The target is Immunity protein 51, from bacteria.

Target sequence: MDYKNINKRIAPFTLLVFDEDPQKVRGSLIYYPDGEYRQEVFDTREDEGVEGNGYDWASLALVFLEEKMPELSDAIDFDPEGSMFCAYSSNVDALARFALGLKEFCDDIDTMKDLFSRAELD

Starting minibinder sequence: SLPKIRDYINELRKTIRLLGMAIASYEPGSSNSNIDEEEIRMLIAAIQRTAKRLADEIDRELQ

Folding the sequences together gives this model.
């Protein structure tokens, strides 16, 4: 899989592939929310305290994983911070497929709003 | 606020760890490297941005 090509296709997300030890290859998918990219989706639940921060992005990514790519649920873990969305996996091909799926999902604002309406908030 | 300060510190710790792992995987001049200069520069920029937010938040707390 060409992870460099994938990174060009998933902006603003970044896929990091750590392969310094070929016996222990790992990946992280990261994004630092800027208050602008797809903020209108999070604004639909602003009255519930949703800010569009790293935890909110993780809530959205989780509902996407569960409803659209459930076969990857065992491979993908989330570890957000207040200013950072992060997903990681030891199965880098699964993480790359998730990244491509998530980006395609985020290109469809109406679908994003629909799925986010069902997201469980922390 | 102290919770924000703690969050920025945790974010810095995580981003620095990611940078260390990225540097370990970086092969200068390799067209096949999975980590290149763009990812490293992005991580450095994220560290700088979060460090500034942390400094600003500490200044607010000390006022």
């Amino acid at each position: 899989m060409d992870y460099k090509n994938i990174n060009k296709r998933i902006a603003p997300f970044t896929l990091l592939v750590f392969d310094e030890d070929p016996q222990k290859v790992r990946g992280s998918l990261i994004y630092y929310p800027d208050g602008e990219y797809r903020q209108e989706v999070f604004d639909t639940r602003e009255d519930e305290g949703v800010e569009g921060n790293g935890y909110d992005w993780a809530s959205l990514a989780l509902v996407f994983l569960e409803e659209k790519m459930p076969e990857l649920s065992d491979a993908i873990d989330f570890d957000p911070e207040g200013s950072m969305f992060c997903a990681y996996s030891s199965n880098v091909d699964a993480l790359a497929r998730f990244a491509l799926g998530l980006k395609e999902f985020c290109d469809d604002i109406d679908t994003m709003k629909d799925l986010f309406s069902r997201a469980e908030l922390d | 606020s102290l919770p924000k300060i703690r969050d920025y510190i945790n974010e810095l710790r995580k981003t620095i760890r990611l940078l260390g792992m990225a540097i370990a995987s970086y092969e200068p001049g390799s067209s096949n490297s999975n980590i290149d200069e763009e990812e490293i520069r992005m991580l450095i920029a994220a560290i700088q941005r979060t460090a500034k937010r942390l400094a600003d938040e500490i200044d607010r707390e000390l006022q």

Every structure and binding outcome here comes from computation rather than from experiment.

Problem: How does mutating serine 25 to tryptophan alter the way the binder recognises the target?

Solution: Predicted recognition worsens. Ser25, in the binder's first helix, hydrogen-bonds to the backbone of target Asp19 and Glu20. Tryptophan lies against both and against target Phe18, but forms neither bond. The added surface apparently cannot replace them, and the starting design remains the current lead.

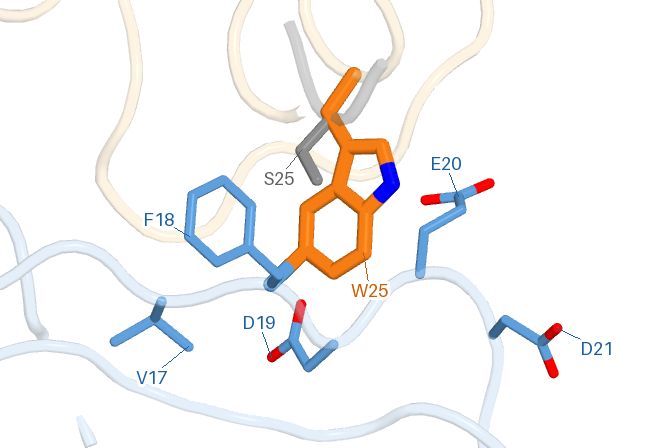
Serine 25 (gray) to tryptophan (orange), with target residues in blue, including Phe18, Asp19 and Glu20. Each close-up shows one of several predicted models, with close polar atoms joined by dashes; the discussion ignores those that don't recur across predictions.

Problem: Does methionine 42 to proline leave binding intact?

Solution: No, it is predicted to impair binding. Met42, in the binder's second helix, rests on target Thr14 and Ile30, whereas proline only grazes Thr14 and Tyr32. Proline also lacks the backbone amide hydrogen that a helix uses, so both lost reach and helix strain may contribute.

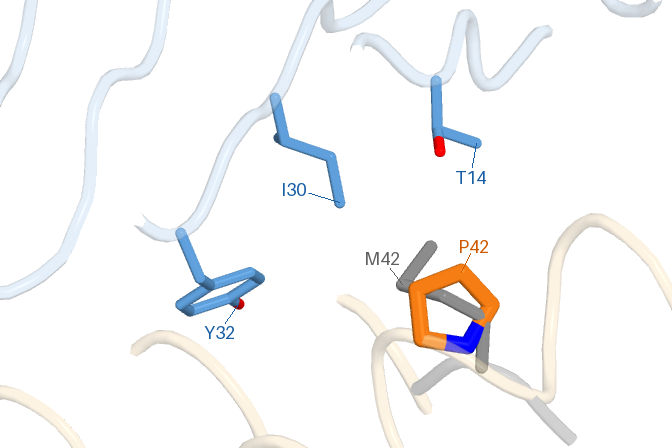
Methionine 42 to proline, with target Thr14, Ile30 and Tyr32.

Problem: Tell me if asparagine 34 to aspartate compromises binding.

Solution: Yes, modelled binding is compromised. Asn34, in the binder's loop, touches target Val17 and hydrogen-bonds to Asp19. Aspartate keeps the Val17 contact and reaches target Tyr3, but replaces the bond with a negative charge beside Asp19. Since the shapes are so similar, charge is the likely problem.

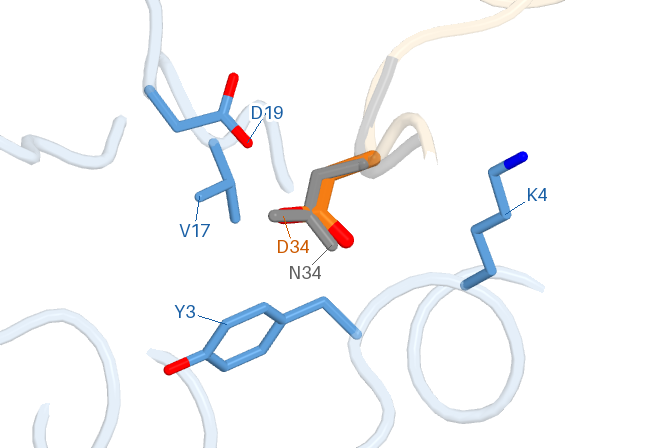
Asparagine 34 to aspartate, with target Tyr3, Val17 and Asp19.

Problem: How do aspartate 7 to histidine and tyrosine 8 to glutamine together alter recognition?

Solution: Predicted recognition is essentially unchanged. The original first-helix residues only brush target Glu81 and Ser83, respectively, and neither replacement holds a lasting contact. There seems little to lose here, and the pair is not carried forward.

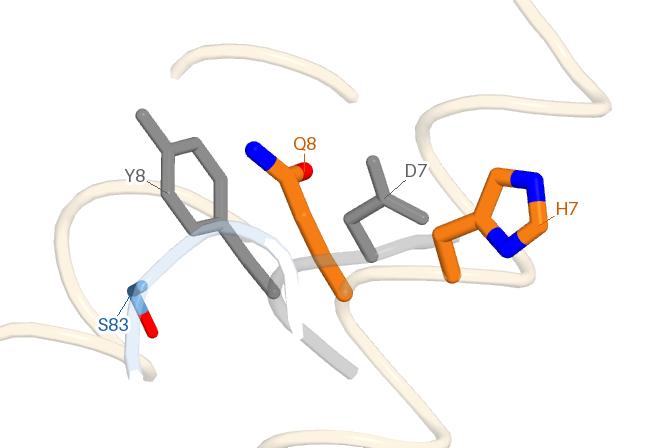
Aspartate 7 to histidine and tyrosine 8 to glutamine, with target Ser83.

Problem: Do aspartate 36 to threonine and methionine 42 to leucine leave binding intact?

Solution: Yes, and they improve predicted binding. In the binder's loop, Thr36 touches target Lys4 as aspartate does. Leu42 exchanges methionine's contacts with target Thr14 and Ile30 for one with Tyr32, whose ring plausibly suits a branched hydrocarbon. Neither mutation can take the credit alone, and this variant becomes the current lead.

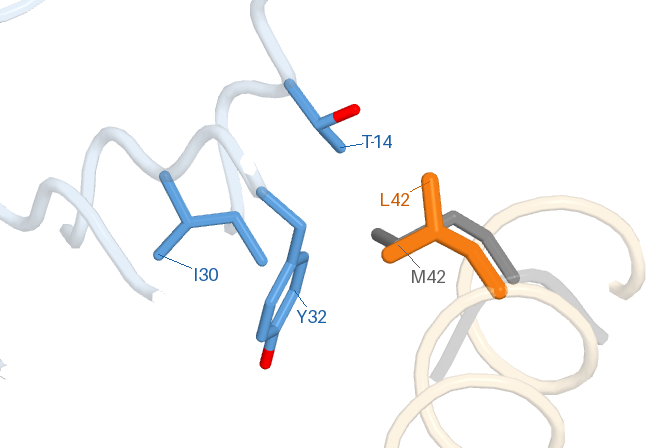
Methionine 42 to leucine, with target Thr14, Ile30 and Tyr32.

Problem: Tell me if serine 31 to asparagine, with leucine 43 to arginine, compromises binding.

Solution: Yes, predicted binding is severely compromised. In the current lead, the backbone of loop residue Ser31 hydrogen-bonds to target Lys4, and Leu43 meets target Leu16. The variant has no reliable placement, so its contacts cannot be read. Forcing a charge against leucine is a plausible cause, though not an isolated one.

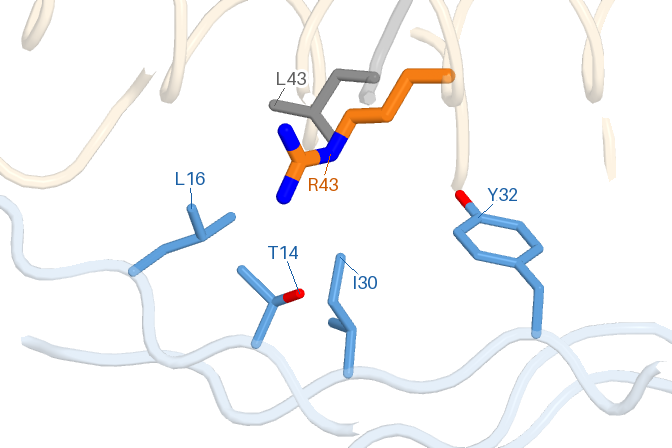
Leucine 43 to arginine, with target Thr14, Leu16, Ile30 and Tyr32.

Problem: How does leucine 42 to phenylalanine alter the way the binder recognises the target?

Solution: Computed recognition improves. Where leucine reaches only target Tyr32, phenylalanine spans Thr14, Ile30 and Tyr32, uniting the contacts that methionine and leucine make separately. Its broad ring probably covers this largely nonpolar patch more completely. Phe42 joins the current lead.

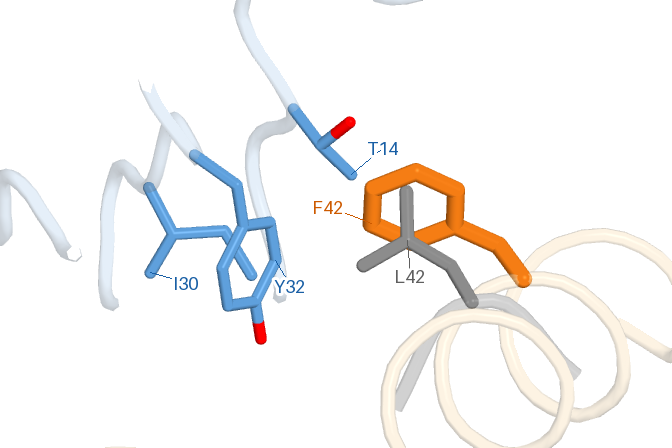
Leucine 42 to phenylalanine, with target Thr14, Ile30 and Tyr32.

Problem: Do leucine 18 to arginine and methionine 21 to isoleucine leave binding intact?

Solution: No, they are expected to impair it greatly. From the binder's first helix, Leu18 nestles among target Leu16, Phe18 and Ile30, while Met21 leans on Phe18. No dependable complex emerges for the variant. Burying arginine on these hydrophobic strands is probably costly, although isoleucine's different shape may also matter.

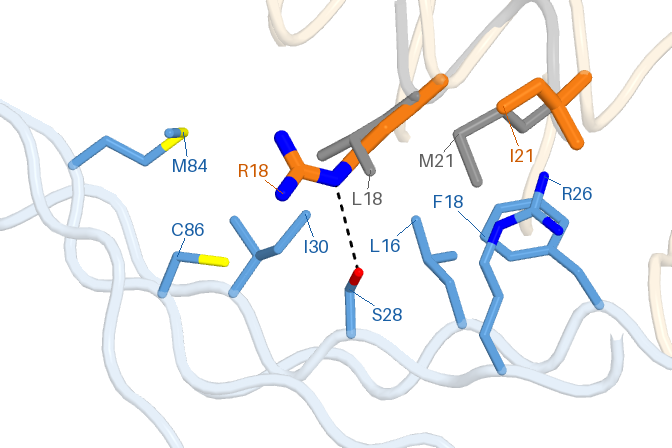
Leucine 18 to arginine and methionine 21 to isoleucine, with target residues including Leu16, Phe18 and Ile30.

Problem: Tell me if glutamate 11 to isoleucine, with alanine 22 to phenylalanine, compromises binding.

Solution: Yes, modelled binding is far weaker. In the first helix, Ile11 gives up a hydrogen bond to target Ser83 but touches Tyr32, Glu81, Ser83 and Met84. Binder Ala22 scarcely reaches target Phe18, whereas Phe22 presses on Leu16 and Phe18. Nearby, binder Ser25 loses its bonds to the target backbone, hinting that the ring wedges the surfaces apart.

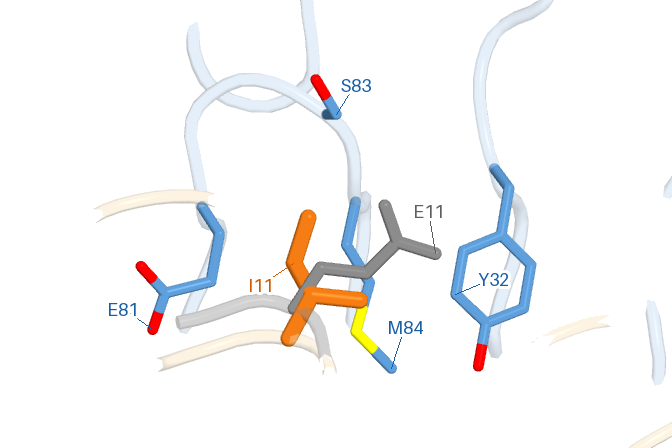
Glutamate 11 to isoleucine, with target Tyr32, Glu81, Ser83 and Met84.

Problem: How do alanine 24 to leucine and leucine 43 to tyrosine alter recognition?

Solution: Predicted recognition worsens sharply. In the current lead, Ala24 touches target Glu20 and Leu43 touches target Leu16. Both replacements are larger, and the variant cannot be positioned with confidence. Crowding is a reasonable guess, but this pair alone cannot tell us where.

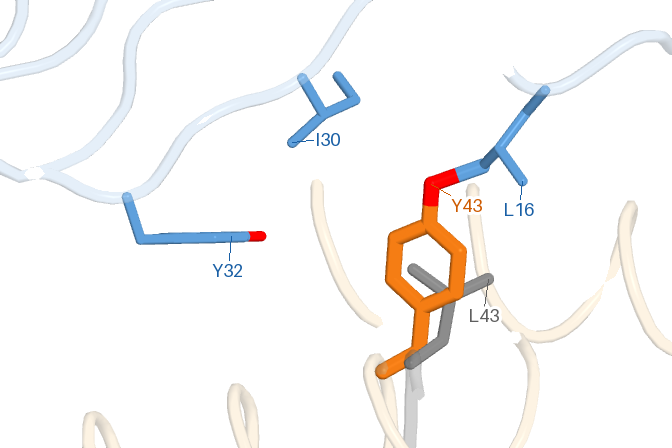
Leucine 43 to tyrosine, with target Leu16, Ile30 and Tyr32.

Problem: Do threonine 15 to asparagine and alanine 24 to lysine leave binding intact?

Solution: No, computed binding suffers badly. Yet Asn15 keeps threonine's hydrogen bond to target Tyr32 and adds packing against Tyr32 and Met84, while Lys24 still meets target Glu20. Elsewhere in the first helix, binder Leu18 loses target Leu16. Asparagine is generally a poor helix former, but the contacts do not readily explain so large a drop.

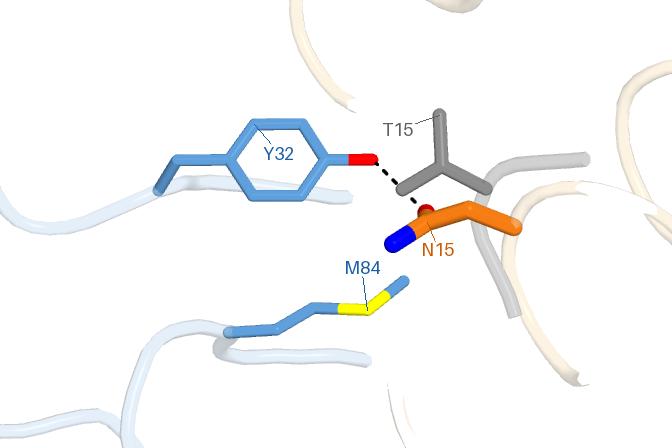
Threonine 15 to asparagine, with target Tyr32 and Met84.

Problem: Tell me if glutamate 27 to lysine compromises binding.

Solution: No, predicted binding is intact and about the same. Glu27, in the binder's loop, has no stable target partner. Lysine forms a salt bridge with target Asp19, while binder Asn34 stops packing against that residue. Salt bridges compete with water and often yield little, which may apply here. The current lead keeps Glu27.

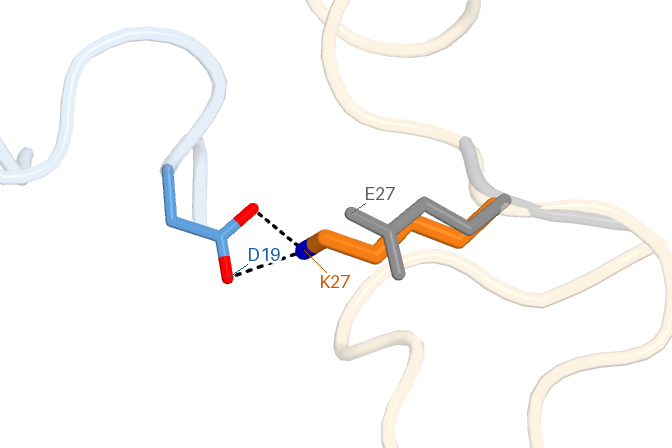
Glutamate 27 to lysine, with target Asp19.

Problem: How do isoleucine 35 to tyrosine and threonine 36 to glutamine alter recognition?

Solution: Modelled recognition becomes much worse. Binder Ile35 lies across target Leu16, Val17 and Phe18. Tyrosine keeps Val17 but shifts to target Tyr3, Lys4 and the Leu15 backbone, while Gln36 leaves Lys4 and only skims target Asp19. The binder seems to settle differently, with new contacts that do not repay the lost hydrophobic ones.

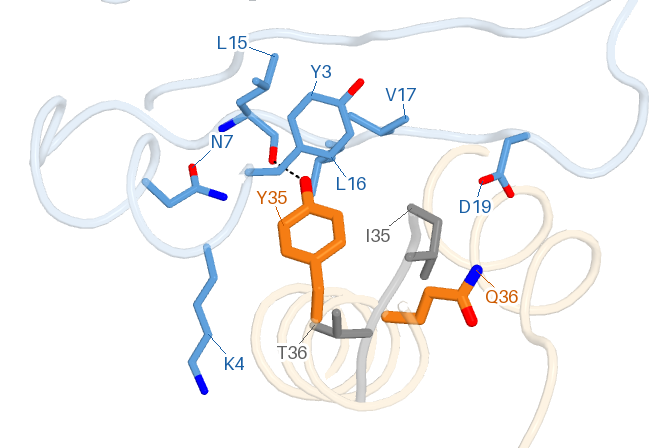
Isoleucine 35 to tyrosine and threonine 36 to glutamine, with the old binder overlaid on the new pose near target Tyr3, Lys4, Leu16 and Val17.

Problem: Do alanine 22 to threonine and isoleucine 35 to phenylalanine leave binding intact?

Solution: No, they strongly impair predicted binding. Phe35 retains isoleucine's partners, target Leu16, Val17 and Phe18, and Thr22 meets Phe18 more fully than alanine does. These contacts alone do not explain the loss. Extra bulk may displace the first helix, since binder Ala24 loses target Glu20 and binder Glu11 loses its bond to target Ser83.

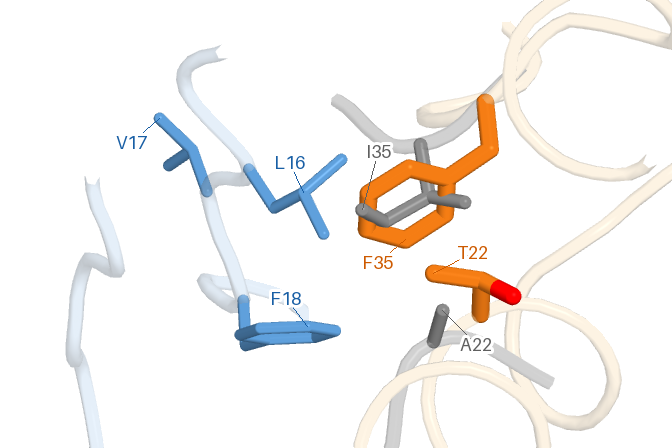
Isoleucine 35 to phenylalanine and alanine 22 to threonine, with target Leu16, Val17 and Phe18.

Problem: Tell me if glutamate 11 to valine, with glutamate 27 to lysine, compromises binding.

Solution: It doesn't; the pair strengthens predicted binding. Val11 gives up the hydrogen bond to target Ser83 but fits against Tyr32, Glu81, Ser83 and Met84, and binder Asp7 gains bonds to the backbone of target Gly82 and Ser83. Lys27 again pairs with target Asp19. Because that lysine alone changes little, valine probably drives the gain, possibly with its help. Both enter the current lead.

Isoleucine at position 11 touches the same target residues, which casts suspicion on Phe22 in that earlier variant.

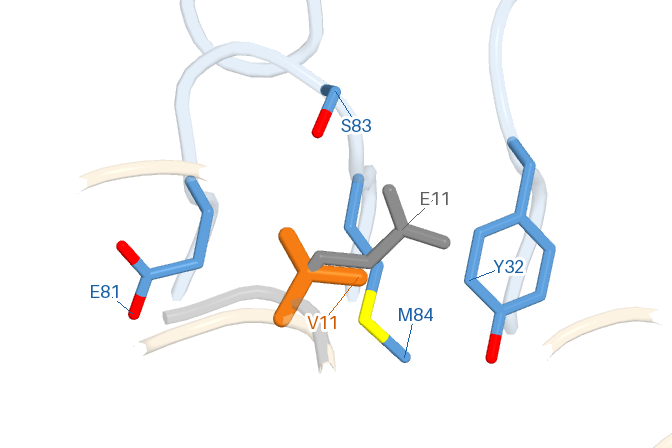
Glutamate 11 to valine, with target Tyr32, Glu81, Ser83 and Met84.

Problem: How does alanine 24 to leucine, on its own, alter recognition?

Solution: Computed recognition is about the same. Either side chain touches target Glu20, and the current lead keeps alanine. This tolerance suggests that Tyr43 is the damaging half of the earlier pair, although the binder background now differs.

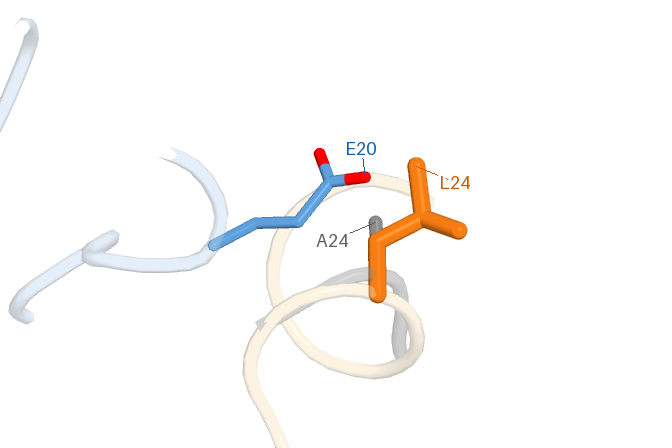
Alanine 24 to leucine, with target Glu20.

Problem: Do threonine 15 to tyrosine and phenylalanine 42 to histidine leave binding intact?

Solution: No, they impair modelled binding. Tyr15 touches target Met84 but lacks threonine's hydrogen bond to Tyr32. The smaller, more polar His42 keeps target Thr14 and loses Ile30 and Tyr32. Binder Arg49, Thr50 and Arg53 pick up contacts with Tyr32, apparently without making up the difference. Either mutation could be responsible.

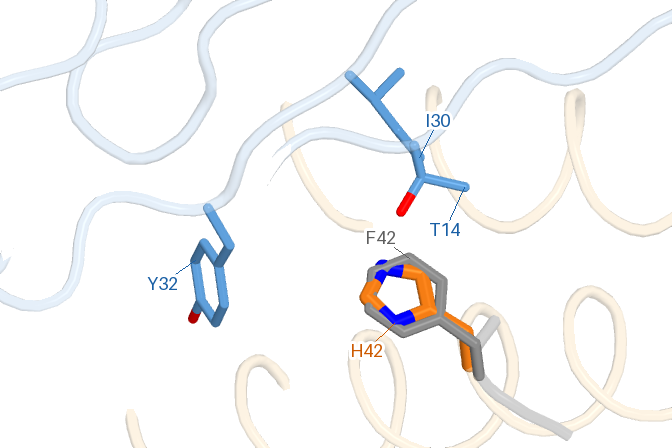
Phenylalanine 42 to histidine, with target Thr14, Ile30 and Tyr32.

Problem: Tell me if aspartate 7 to glutamate, with glutamate 39 to glutamine, compromises binding.

Solution: No, binding is expected to stay much as it is. Glu7 keeps hydrogen bonds to target Ser83, shedding both the bond to Gly82 and the close approach to negatively charged Glu81. In the second helix, Gln39 stays against target Leu16 and trades a bond to Asn7 for one to the Leu15 backbone. The exchanges seem to balance, and neither mutation is retained.

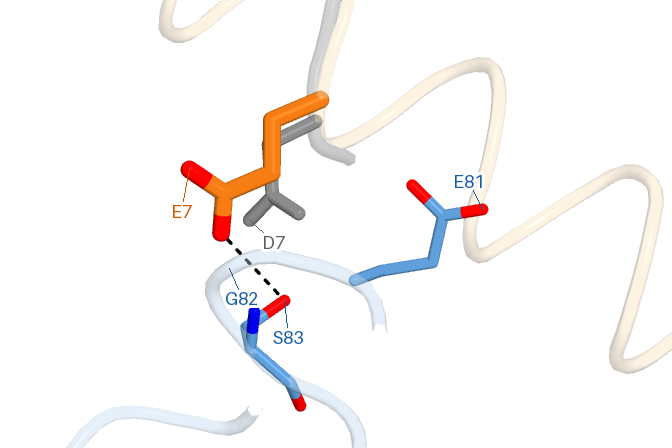
Aspartate 7 to glutamate, with target Glu81, Gly82 and Ser83.

Problem: How does isoleucine 35 to threonine alter the way the binder recognises the target?

Solution: Predicted recognition hardly changes. Threonine gives up isoleucine's packing against target Leu16, Val17 and Phe18 but hydrogen-bonds to the Val17 backbone. That bond plausibly compensates without adding bulk. Ile35 stays in the current lead.

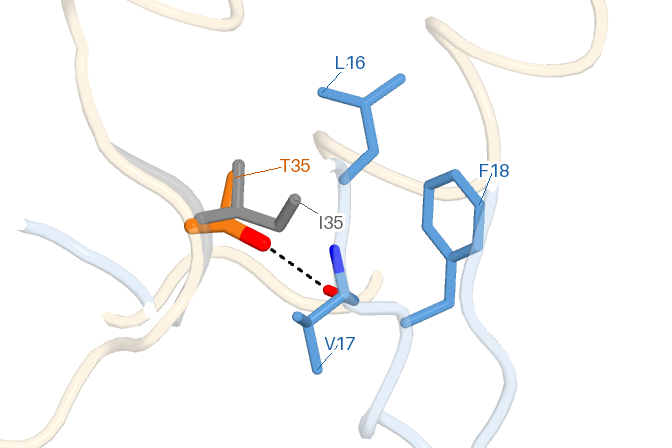
Isoleucine 35 to threonine, with target Leu16, Val17 and Phe18.

The best design overall carries glutamate 11 to valine, glutamate 27 to lysine, aspartate 36 to threonine and methionine 42 to phenylalanine. Its predicted binding is far better than that of the starting design, and its interface is modelled with confidence.

Final sequence: SLPKIRDYINVLRKTIRLLGMAIASYKPGSSNSNITEEEIRFLIAAIQRTAKRLADEIDRELQ

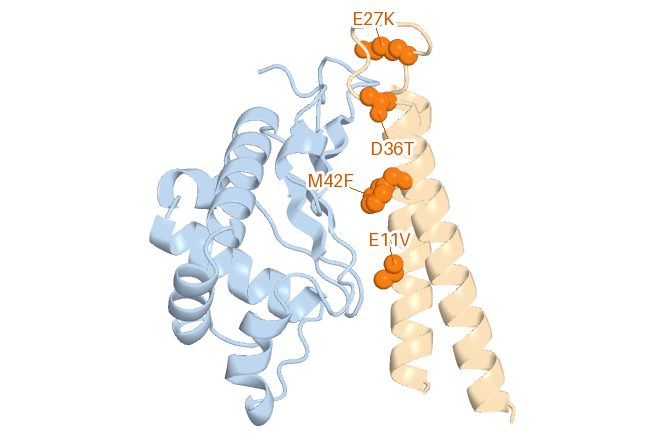
The final complex, with the target pale blue, the binder pale orange and side chains that differ from the start as orange spheres.

What, then, does this target want from a binder? The predictions favor well-fitted hydrophobic cover for target Leu16, Phe18, Ile30 and Tyr32. The clearest case is phenylalanine at binder position 42. Binder Leu18, Met21 and Leu43 extend that cover, and a compact nonpolar residue at position 11 appears to suit the site beside target Met84, though the evidence for these comes from paired mutations.

Around this core, the predictions favor small polar groups that make hydrogen bonds: binder Ser25 to the backbone of target Asp19 and Glu20, Asn34 to target Asp19 and, less certainly, Thr15 to target Tyr32. Binder position 35 accepts isoleucine or threonine, and positions 7, 24, 27 and 39 tolerate some change.

They disfavor tryptophan at binder position 25, a negative charge at 34 and proline at 42. Paired mutations also caution against arginine at 18 or 43, aromatic rings at 35 or 43, and enlarging Ala22. Favored designs fill the hydrophobic surface while keeping the hydrogen bonds around target Asp19 and Glu20 within reach.